The target was a DNA transposition protein from a Hyphomicrobiales bacterium.

Target sequence: MAKMKKDSLTGDLLSWQPAKITKEFKERDIRAQNIGAKYAKAIALTLNECELTRDEIAMGMSDYLGEKFGKNMLDAYAAETRHTHMIPLTRLEALIHVTGDLRLISLLATQFKNIVVDAVYSHLIKATMYGEKIAEMETELKTHNRKFNAIATQRGIEL

Starting minibinder sequence: SGPHLVNEEETETLTRLAKRDNPDVSDNPSIAVHAMLEALAEAVRRGETVLEALRRIAKKGEQ

The two are predicted to dock like this:
């Protein structure tokens, strides 16, 4: 009876696998001399790893944006030597929408000291922050107990 | 499902815990945060509470 209380939580966590939560490009795969080239490398990886073809991606992006958009522009965005073809923000949004590749969001977020993780971690993060606060409060409690005991001892010795 | 944004305070805390738990962890904050979350999730999977795992990590820093 008692050991069954955590089976549902344990079962859910046992089904979880680290590979499903990888939300970042490896730095070595996107390393470049400038941020524009870094994005071009990242886009190339997204396009190459996607199960959709570049034509299918461009079609999905066209539908999302409500404008004509072709494979040749995707090819240009993925070419780090095409300095005149930096992806516009709205097209980057459409690319992320169609491919589902959240690593492109992570690339932007790290410029602002933010990290993107899978939402499965949201409660674990909150629990961790509360646990650290508990440790801080325990330290404060012990400190004030020690100071009071020291004062009380000094006063008791006087008599 | 979907992304969750780890703010600066959470990043600082998780990075500090990651270093305490494993001094050889990457200096890259994103790698350190993911490693810490994976380690905490694994500890919970093994039957620890989050608080128990944090106390174990804190003891490592005392050594």
């Amino acid at each position: 009876m008692a050991k069954m209380k955590k089976d549902s939580l344990t079962g859910d966590l046992l089904s979880w696998q680290p590979a499903k939560i990888t939300k970042e490009f490896k730095e070595r795969d996107i390393r470049a001399q400038n941020i524009g080239a870094k994005y071009a490398k990242a886009i190339a990886l997204t396009l190459n790893e996607c199960e959709l073809t570049r034509d299918e991606i461009a079609m999905g992006m066209s539908d999302y944006l409500g404008e004509k958009f072709g494979k040749n522009m995707l090819d240009a965005y993925a070419a780090e030597t095409r300095h005149t073809h930096m992806i516009p923000l709205t097209r980057l949004e459409a690319l992320i929408h169609v491919t589902g590749d959240l690593r492109l969001i992570s690339l932007l977020a790290t410029q602002f000291k933010n990290i993107v993780v899978d939402a499965v971690y949201s409660h674990l993060i909150k629990a961790t922050m509360y646990g650290e606060k508990i440790a801080e409060m325990e330290t404060e409690l012990k400190t004030h107990n020690r100071k009071f005991n020291a004062i009380a001892t000094q006063r008791g010795i006087e008599l | 499902s979907g992304p969750h944004l780890v703010n600066e305070e959470e990043t600082e805390t998780l990075t500090r815990l990651a270093k305490r738990d494993n001094p050889d962890v990457s200096d890259n904050p994103s790698i350190a945060v993911h490693a810490m979350l994976e380690a905490l999730a694994e500890a919970v999977r093994r039957g620890e509470t989050v608080l128990e795992a944090l106390r174990r990590i804190a003891k490592k820093g005392e050594q």

All structures and binding effects reported here were predicted by computation, and none was measured experimentally.

## Candidate 1

The Glu9Asp/Arg16Tyr variant, altered in helix 1, was predicted to bind neither better nor worse than the starting design, which remained the template. The shorter Asp9 only grazed target Met129, against which Glu9 had rested. Tyr16 gave up the arginine's salt bridge to target Glu132 and found no stable replacement, suggesting that this charge pair contributed little.

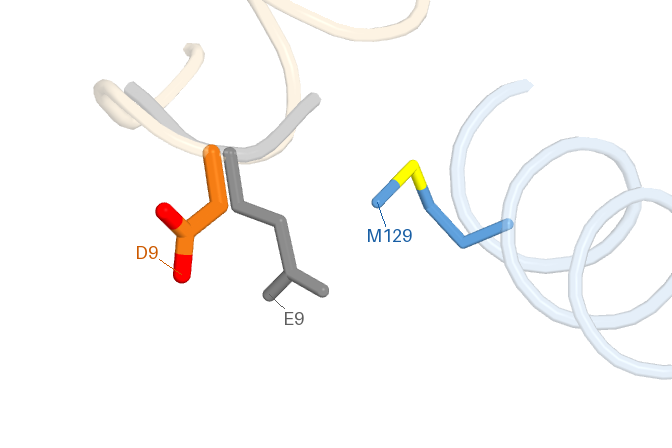
Glu9Asp beside target Met129, with the old side chain in gray, the new one in orange and the target in blue. Each close-up shows one of several predicted models, with close polar atoms joined by dashes; a bond that most other predictions lack is treated as absent in the text.

## Candidate 2

For His4Ile/Thr11Ile, predicted binding was essentially unchanged, and the template was kept. In the binder's strand, Ile4 preserved the backbone hydrogen bond to target Val117, which requires no particular side chain, and still lay against target Val117, Ala119 and Ser122. In helix 1, Ile11 reached target Asn114 as well as Ile115, while binder Leu14 lost contact with target Ile125.

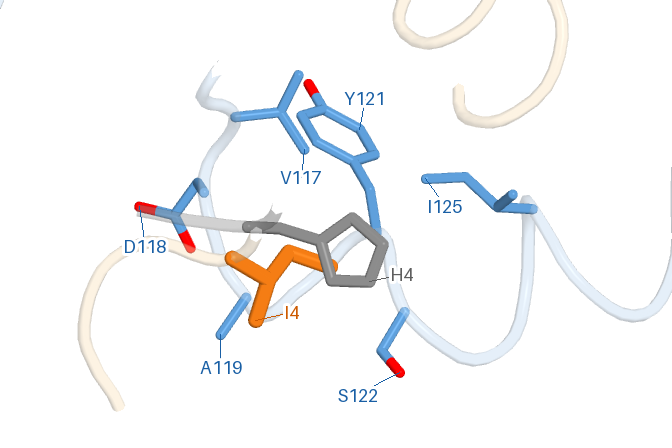
His4Ile with target Val117, Ala119, Ser122 and their neighbors.

## Candidate 3

With Glu12Lys/Thr49Ser, modelled binding was largely unaffected, and neither change was retained. Binder position 12, in helix 1, and position 49, in a loop, had no persistent target contact before or after. This probably explained why even a charge reversal was tolerated.

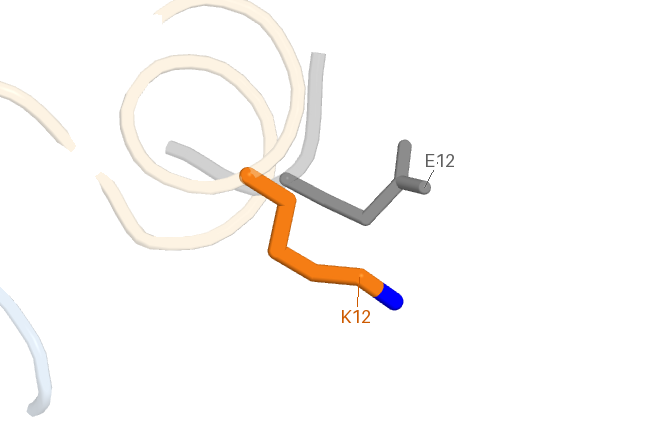
Glu12Lys, with no target residue near enough to be drawn.

## Candidate 4

Glu10Gln/Val50Leu amounted to a neutral pair of changes for predicted binding and was not adopted. Gln10, in helix 1, met target Ile125 and Met129 as the glutamate had, so those contacts apparently needed no negative charge. In helix 3, the longer Leu50 kept target Ala127 and extended to Leu124, without evident benefit.

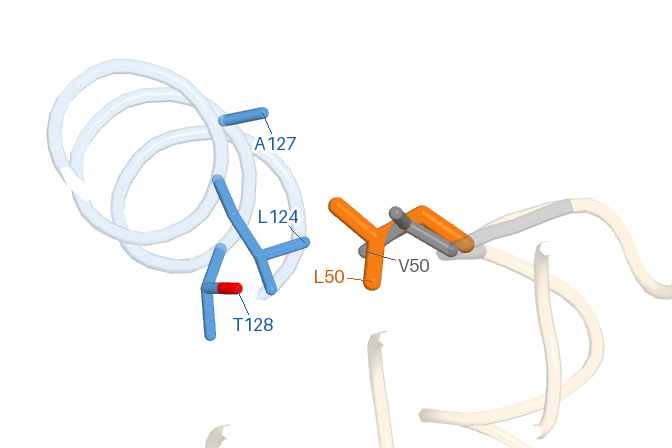
Val50Leu with target Leu124, Ala127 and Thr128.

## Candidate 5

The Leu40Met/Leu51Phe variant looked about equal to the template in predicted binding and was set aside. Met40, in helix 2, preserved the hydrophobic contact with target Leu124. In helix 3, Phe51 settled against target Ile134, where leucine had only brushed Gly131 and Ile134. Elsewhere, binder His34 gained target Lys23, and binder Glu38 lost target Ile21.

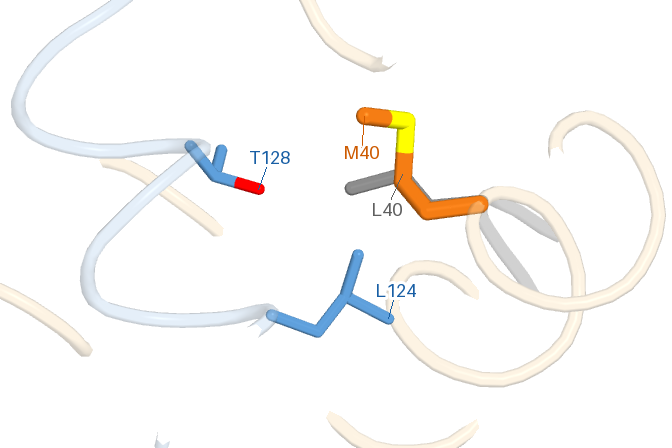
Leu40Met with target Leu124 and Thr128.

## Candidate 6

For Arg16Lys/Glu38Asp, the prediction was little change in binding, so the template stood. Although still positive, Lys16 did not maintain the salt bridge to target Glu132, a further sign that it was dispensable. In helix 2, Asp38 exchanged the glutamate's contact with target Ile21 for a hydrogen bond to target Tyr121.

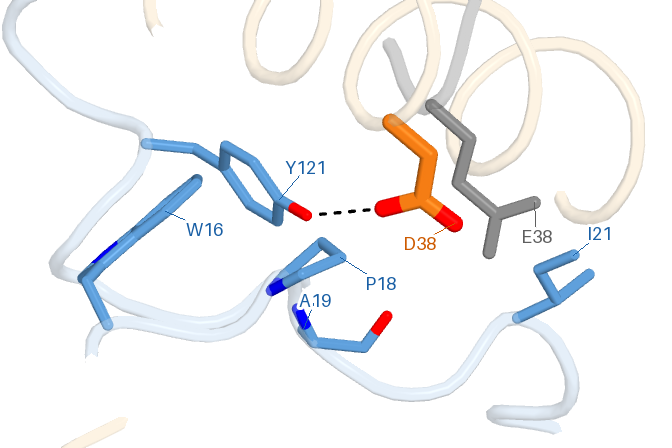
Glu38Asp with target Trp16, Pro18, Ala19, Ile21 and Tyr121.

## Candidate 7

In the case of Ala41Leu, in helix 2, computed binding stayed about level, and the change was not kept. Alanine had scarcely reached target Tyr121 and Leu124, whereas leucine lay against Tyr121. Binder Leu51 also gained target Ile134. The site evidently had room for a larger hydrophobic group, but filling it brought no clear advantage.

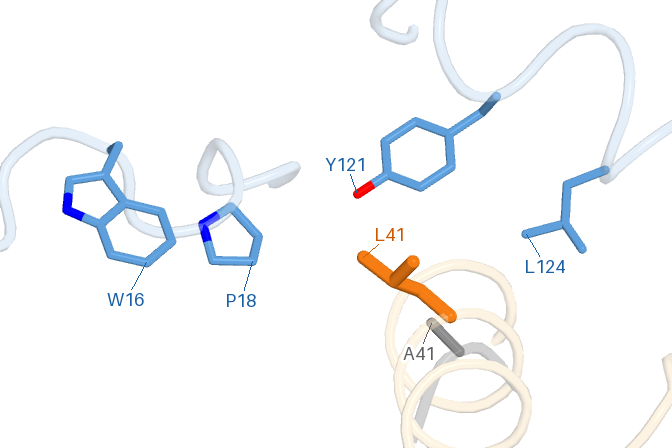
Ala41Leu with target Trp16, Pro18, Tyr121 and Leu124.

## Candidate 8

His4Phe/Leu51Val was neutral for predicted binding and left the template in place. Phe4 kept the backbone hydrogen bond to target Val117 and the contacts with Val117, Ala119 and Ser122, and it added target Ile125. Val51, like leucine, only skimmed target Gly131 and Ile134. Binder position 4 had now accepted both branched and aromatic replacements, consistent with a role resting mainly on its backbone.

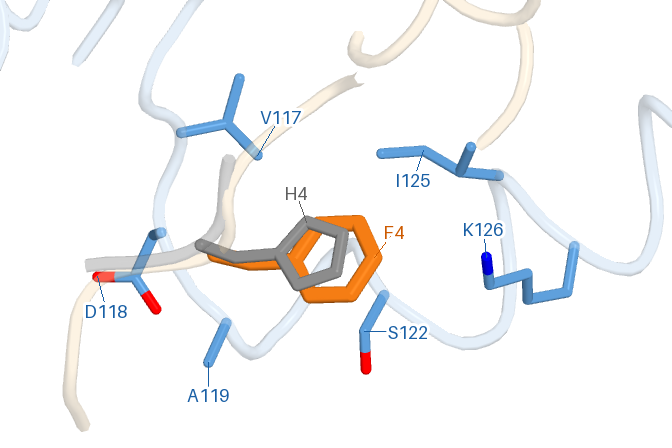
His4Phe with target Val117, Ala119, Ser122, Ile125 and their neighbors.

## Candidate 9

The Pro3Met/Glu10Asp variant was predicted to be a better binder and became the template. In the strand, Pro3 had touched only target Leu102, whereas Met3 spanned a hydrophobic patch of Leu102, Ile105 and Val116. Asp10 kept target Met129 but lost Ile125. Among other shifts, binder Glu8, Leu14 and Leu51 gained target Lys113, Met129 and Ile134, respectively. Fuller coverage of the patch by a long nonpolar side chain was a plausible cause of the gain, although neither change was tested alone.

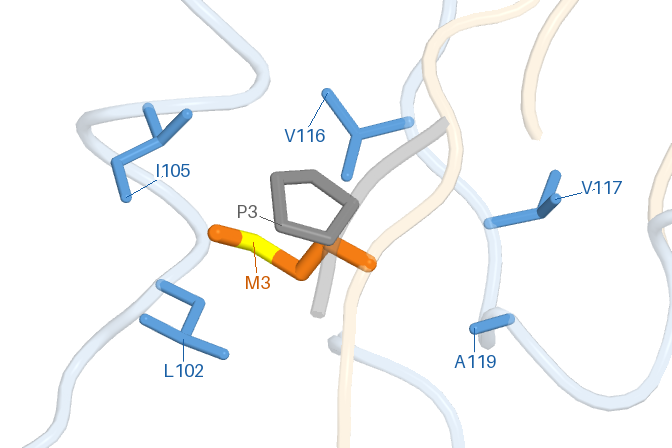
Pro3Met with target Leu102, Ile105, Val116, Val117 and Ala119.

## Candidate 10

For His34Gln, in helix 2, predicted binding was about the same as for the new template, which was kept. Histidine had contacted target Ile21 and Val117, and glutamine held only Ile21. The histidine's contact with Val117 therefore appeared unnecessary in this setting.

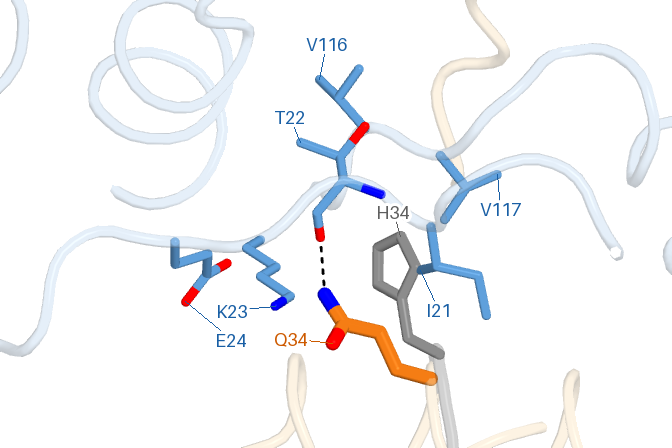
His34Gln with target Ile21, Thr22, Val117 and their neighbors.

## Candidate 11

With Met3Phe/His34Gln, modelled binding improved, and both changes were carried forward. Phe3 covered the same target residues as methionine: Leu102, Ile105 and Val116. Gln34 touched target Ala19 in place of Ile21 and Val117, and nearby shifts brought binder His4 against target Ile125. Because His34Gln alone had been neutral, the gain pointed to Phe3, by itself or together with Gln34. A broad, rigid ring may have fitted the hydrophobic patch better than a flexible chain.

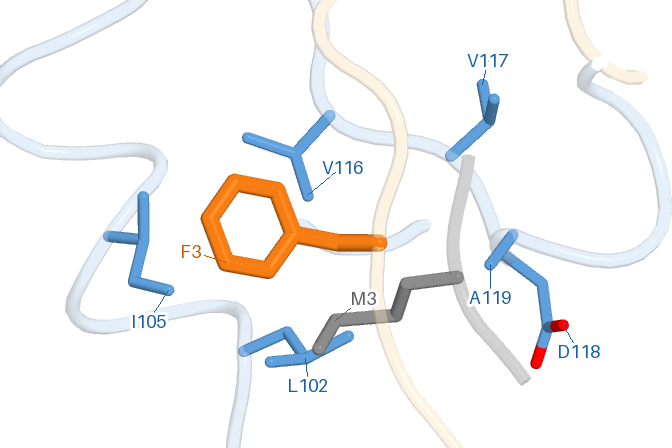
Met3Phe with target Leu102, Ile105, Val116 and their neighbors.

## Candidate 12

Leu5Ala/Arg16Met represented a large downgrade in predicted binding and was discarded. In the strand, Leu5 had lightly touched target Ala109, Asn114, Ile115 and Val116, while Ala5 grazed only Asn114 and Ile115. Met16 remained as marginal to target Glu132 as arginine had been in this template. Earlier tolerance at binder position 16 made Leu5Ala the likelier cause, perhaps through poorer shielding of the paired strands or alanine's weaker preference for strands. Such light contacts did not themselves explain the size of the loss.

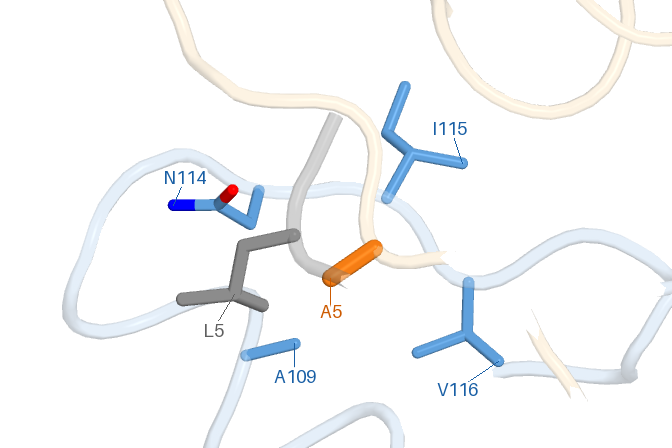
Leu5Ala with target Ala109, Asn114, Ile115 and Val116.

## Candidate 13

The Met36Ile variant, altered in helix 2, looked like a better binder in the prediction and became the template. Neither side chain had a lasting contact with the target, so the effect was presumably indirect, perhaps through the binder's internal packing. Binder Leu5 now rested against target Asn114 and Val116, and binder Glu8 formed a backbone hydrogen bond with target Lys113, next to the paired strands. Binder Val6, Asn22 and Ser30 lost packing with target Ile115, Trp16 and Glu24, respectively.

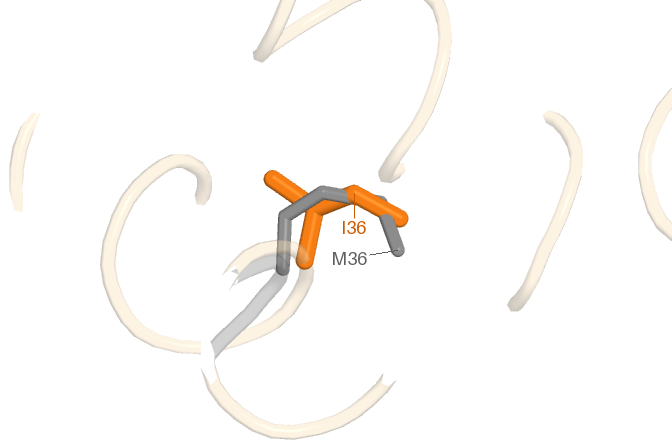
Met36Ile, with no target residue near enough to be drawn.

## Candidate 14

For Glu8Asp, in helix 1, computed binding was effectively unchanged, and the template kept glutamate. Asp8 preserved the backbone hydrogen bond and packing with target Lys113, but the shorter side chain no longer formed the salt bridge. That charge pair, like the one at binder position 16, seemed to add little.

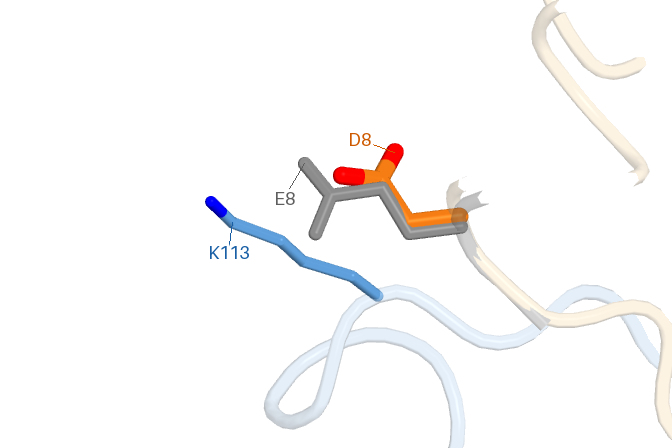
Glu8Asp with target Lys113.

## Candidate 15

In the case of Val33Gly/Gln34His, predicted binding suffered severely, and the template was retained. Val33 had rested against target Thr22 and Ile115, whereas glycine hardly reached Ile115. In this template, Gln34 contacted target Lys20 and Ile21 and hydrogen-bonded to the Ile21 and Thr22 backbone and the Thr22 side chain. His34 lost those bonds and lay against target Lys23 and Val117. Either change could have been responsible, since glycine removed nonpolar surface and tends to destabilize helices, while histidine did not reproduce the amide's bonding.

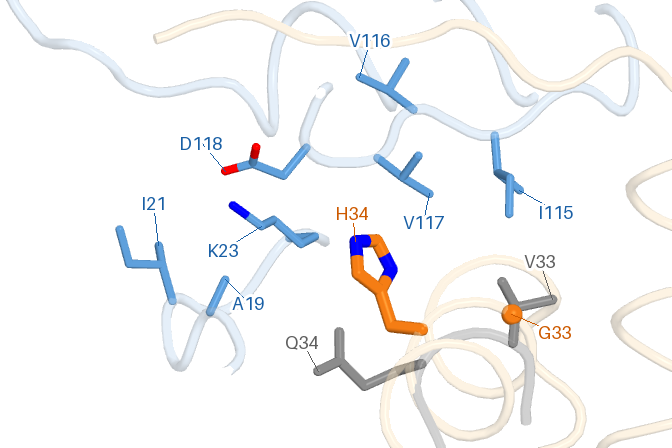
Val33Gly/Gln34His with target Ile21, Lys23, Ile115, Val117 and their neighbors.

## Candidate 16

Glu8Tyr/Gln34Trp was a major downgrade for modelled binding and was not adopted. Tyr8 kept the backbone bond to target Lys113 and spread onto Asn114 and Ile115, but lost the salt bridge. Trp34 contacted target Thr22, Val117 and Tyr121, and of the glutamine's hydrogen bonds it kept only that to the Thr22 backbone. Binder His4 also lost its hydrogen bond to target Ser122. Since Glu8Asp had shed the salt bridge harmlessly, disruption by the bulky tryptophan was a reasonable inference, though a cost from tyrosine could not be excluded.

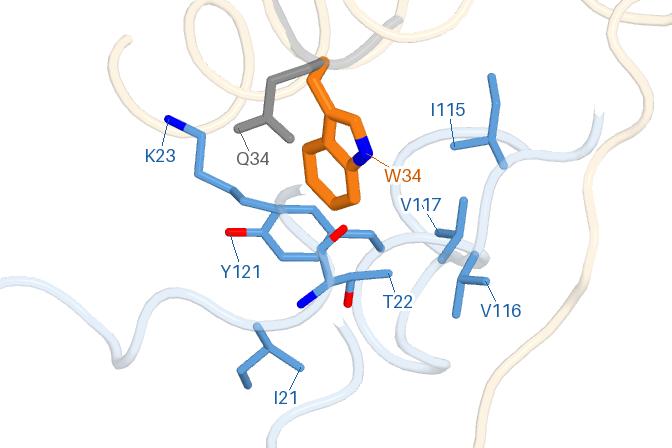
Gln34Trp with target Ile21, Thr22, Val117, Tyr121 and their neighbors, with the old binder superimposed on the new pose.

## Candidate 17

The Arg16Ala variant was predicted to be neither a better nor a worse binder, and the template stood. Arginine had made only glancing contact with target Glu132, and alanine made no consistent contact. Tested alone, this truncation supported the view that the loss in candidate 12 arose mainly at binder position 5.

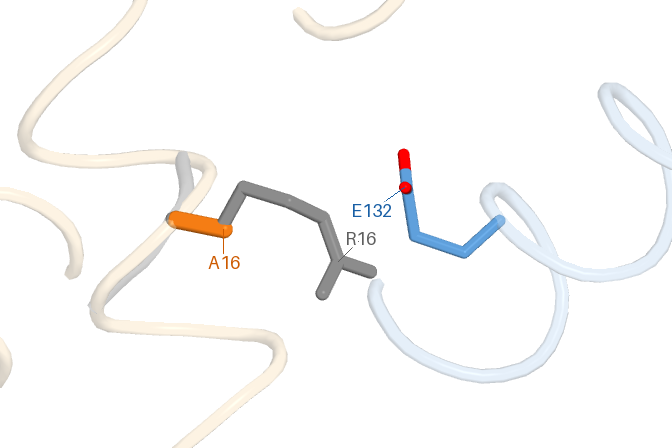
Arg16Ala with target Glu132.

## Candidate 18

For Leu5Phe/Gln34Ile, predicted binding was greatly weakened, and both changes were dropped. Phe5 kept target Asn114 and Val116 and added Ala109. Ile34, whose side chain cannot form hydrogen bonds, replaced the glutamine's polar links to target Ile21 and Thr22 with packing against Thr22 and Val117. Binder Leu37 and Glu38 both lost target Ile21. A loosened hold of helix 2 on this target loop was a likely explanation, although the effect of Phe5 was not isolated.

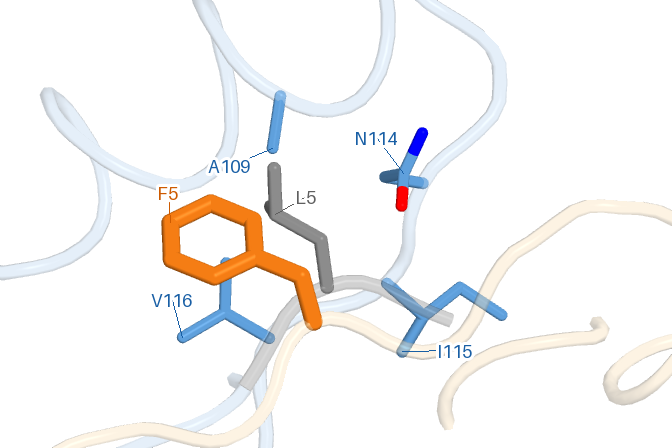
Leu5Phe with target Ala109, Asn114, Ile115 and Val116.

## Final design

The best design was candidate 13, which carried Pro3Phe/Glu10Asp/His34Gln/Met36Ile. It was predicted to bind far better than the starting design, and its interface was modelled with confidence.

Final sequence: SGFHLVNEEDTETLTRLAKRDNPDVSDNPSIAVQAILEALAEAVRRGETVLEALRRIAKKGEQ

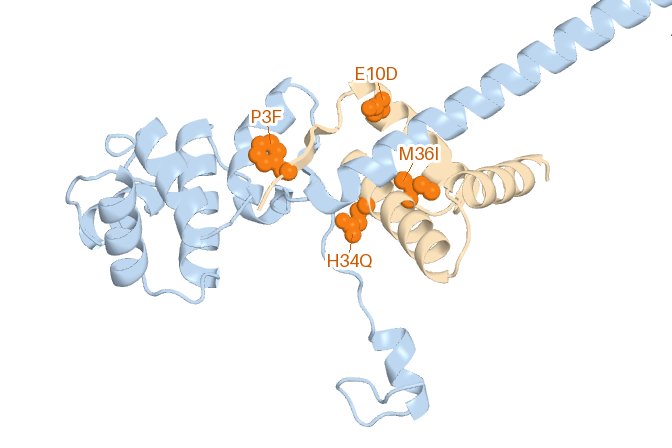
The final complex, with the target in pale blue, the binder in pale orange and the side chains that differ from the start as orange spheres.

## What the predictions favored

The predictions favored a binder strand paired with the target's, with backbone hydrogen bonds from binder Gly2, His4, Val6 and Glu8 to target Ala119, Val117, Ile115 and Lys113, respectively. Binder position 3 did best with a large hydrophobic side chain, phenylalanine, over target Leu102, Ile105 and Val116. Leucine was favored at position 5, whereas position 4 was permissive.

In binder helix 2, the preferred arrangement placed Val33 against target Thr22 and Ile115, the Gln34 amide on the target loop at Ile21 and Thr22, and isoleucine at position 36, away from direct contact. Binder Leu37, Leu40, Val50 and Leu54 supplied a nonpolar face for the target helix from Leu124 to Gly131. Binder Asp10 lay against target Met129, but its own contribution was not established.

The changes to avoid were alanine or phenylalanine at binder position 5, glycine at 33, tyrosine at 8, and replacement of Gln34 once its hydrogen bonds had formed, although each of these losses came from paired changes. Salt bridges from binder positions 8 and 16 appeared dispensable, and extra bulk at 41, 50 or 51 brought no clear gain in predicted binding.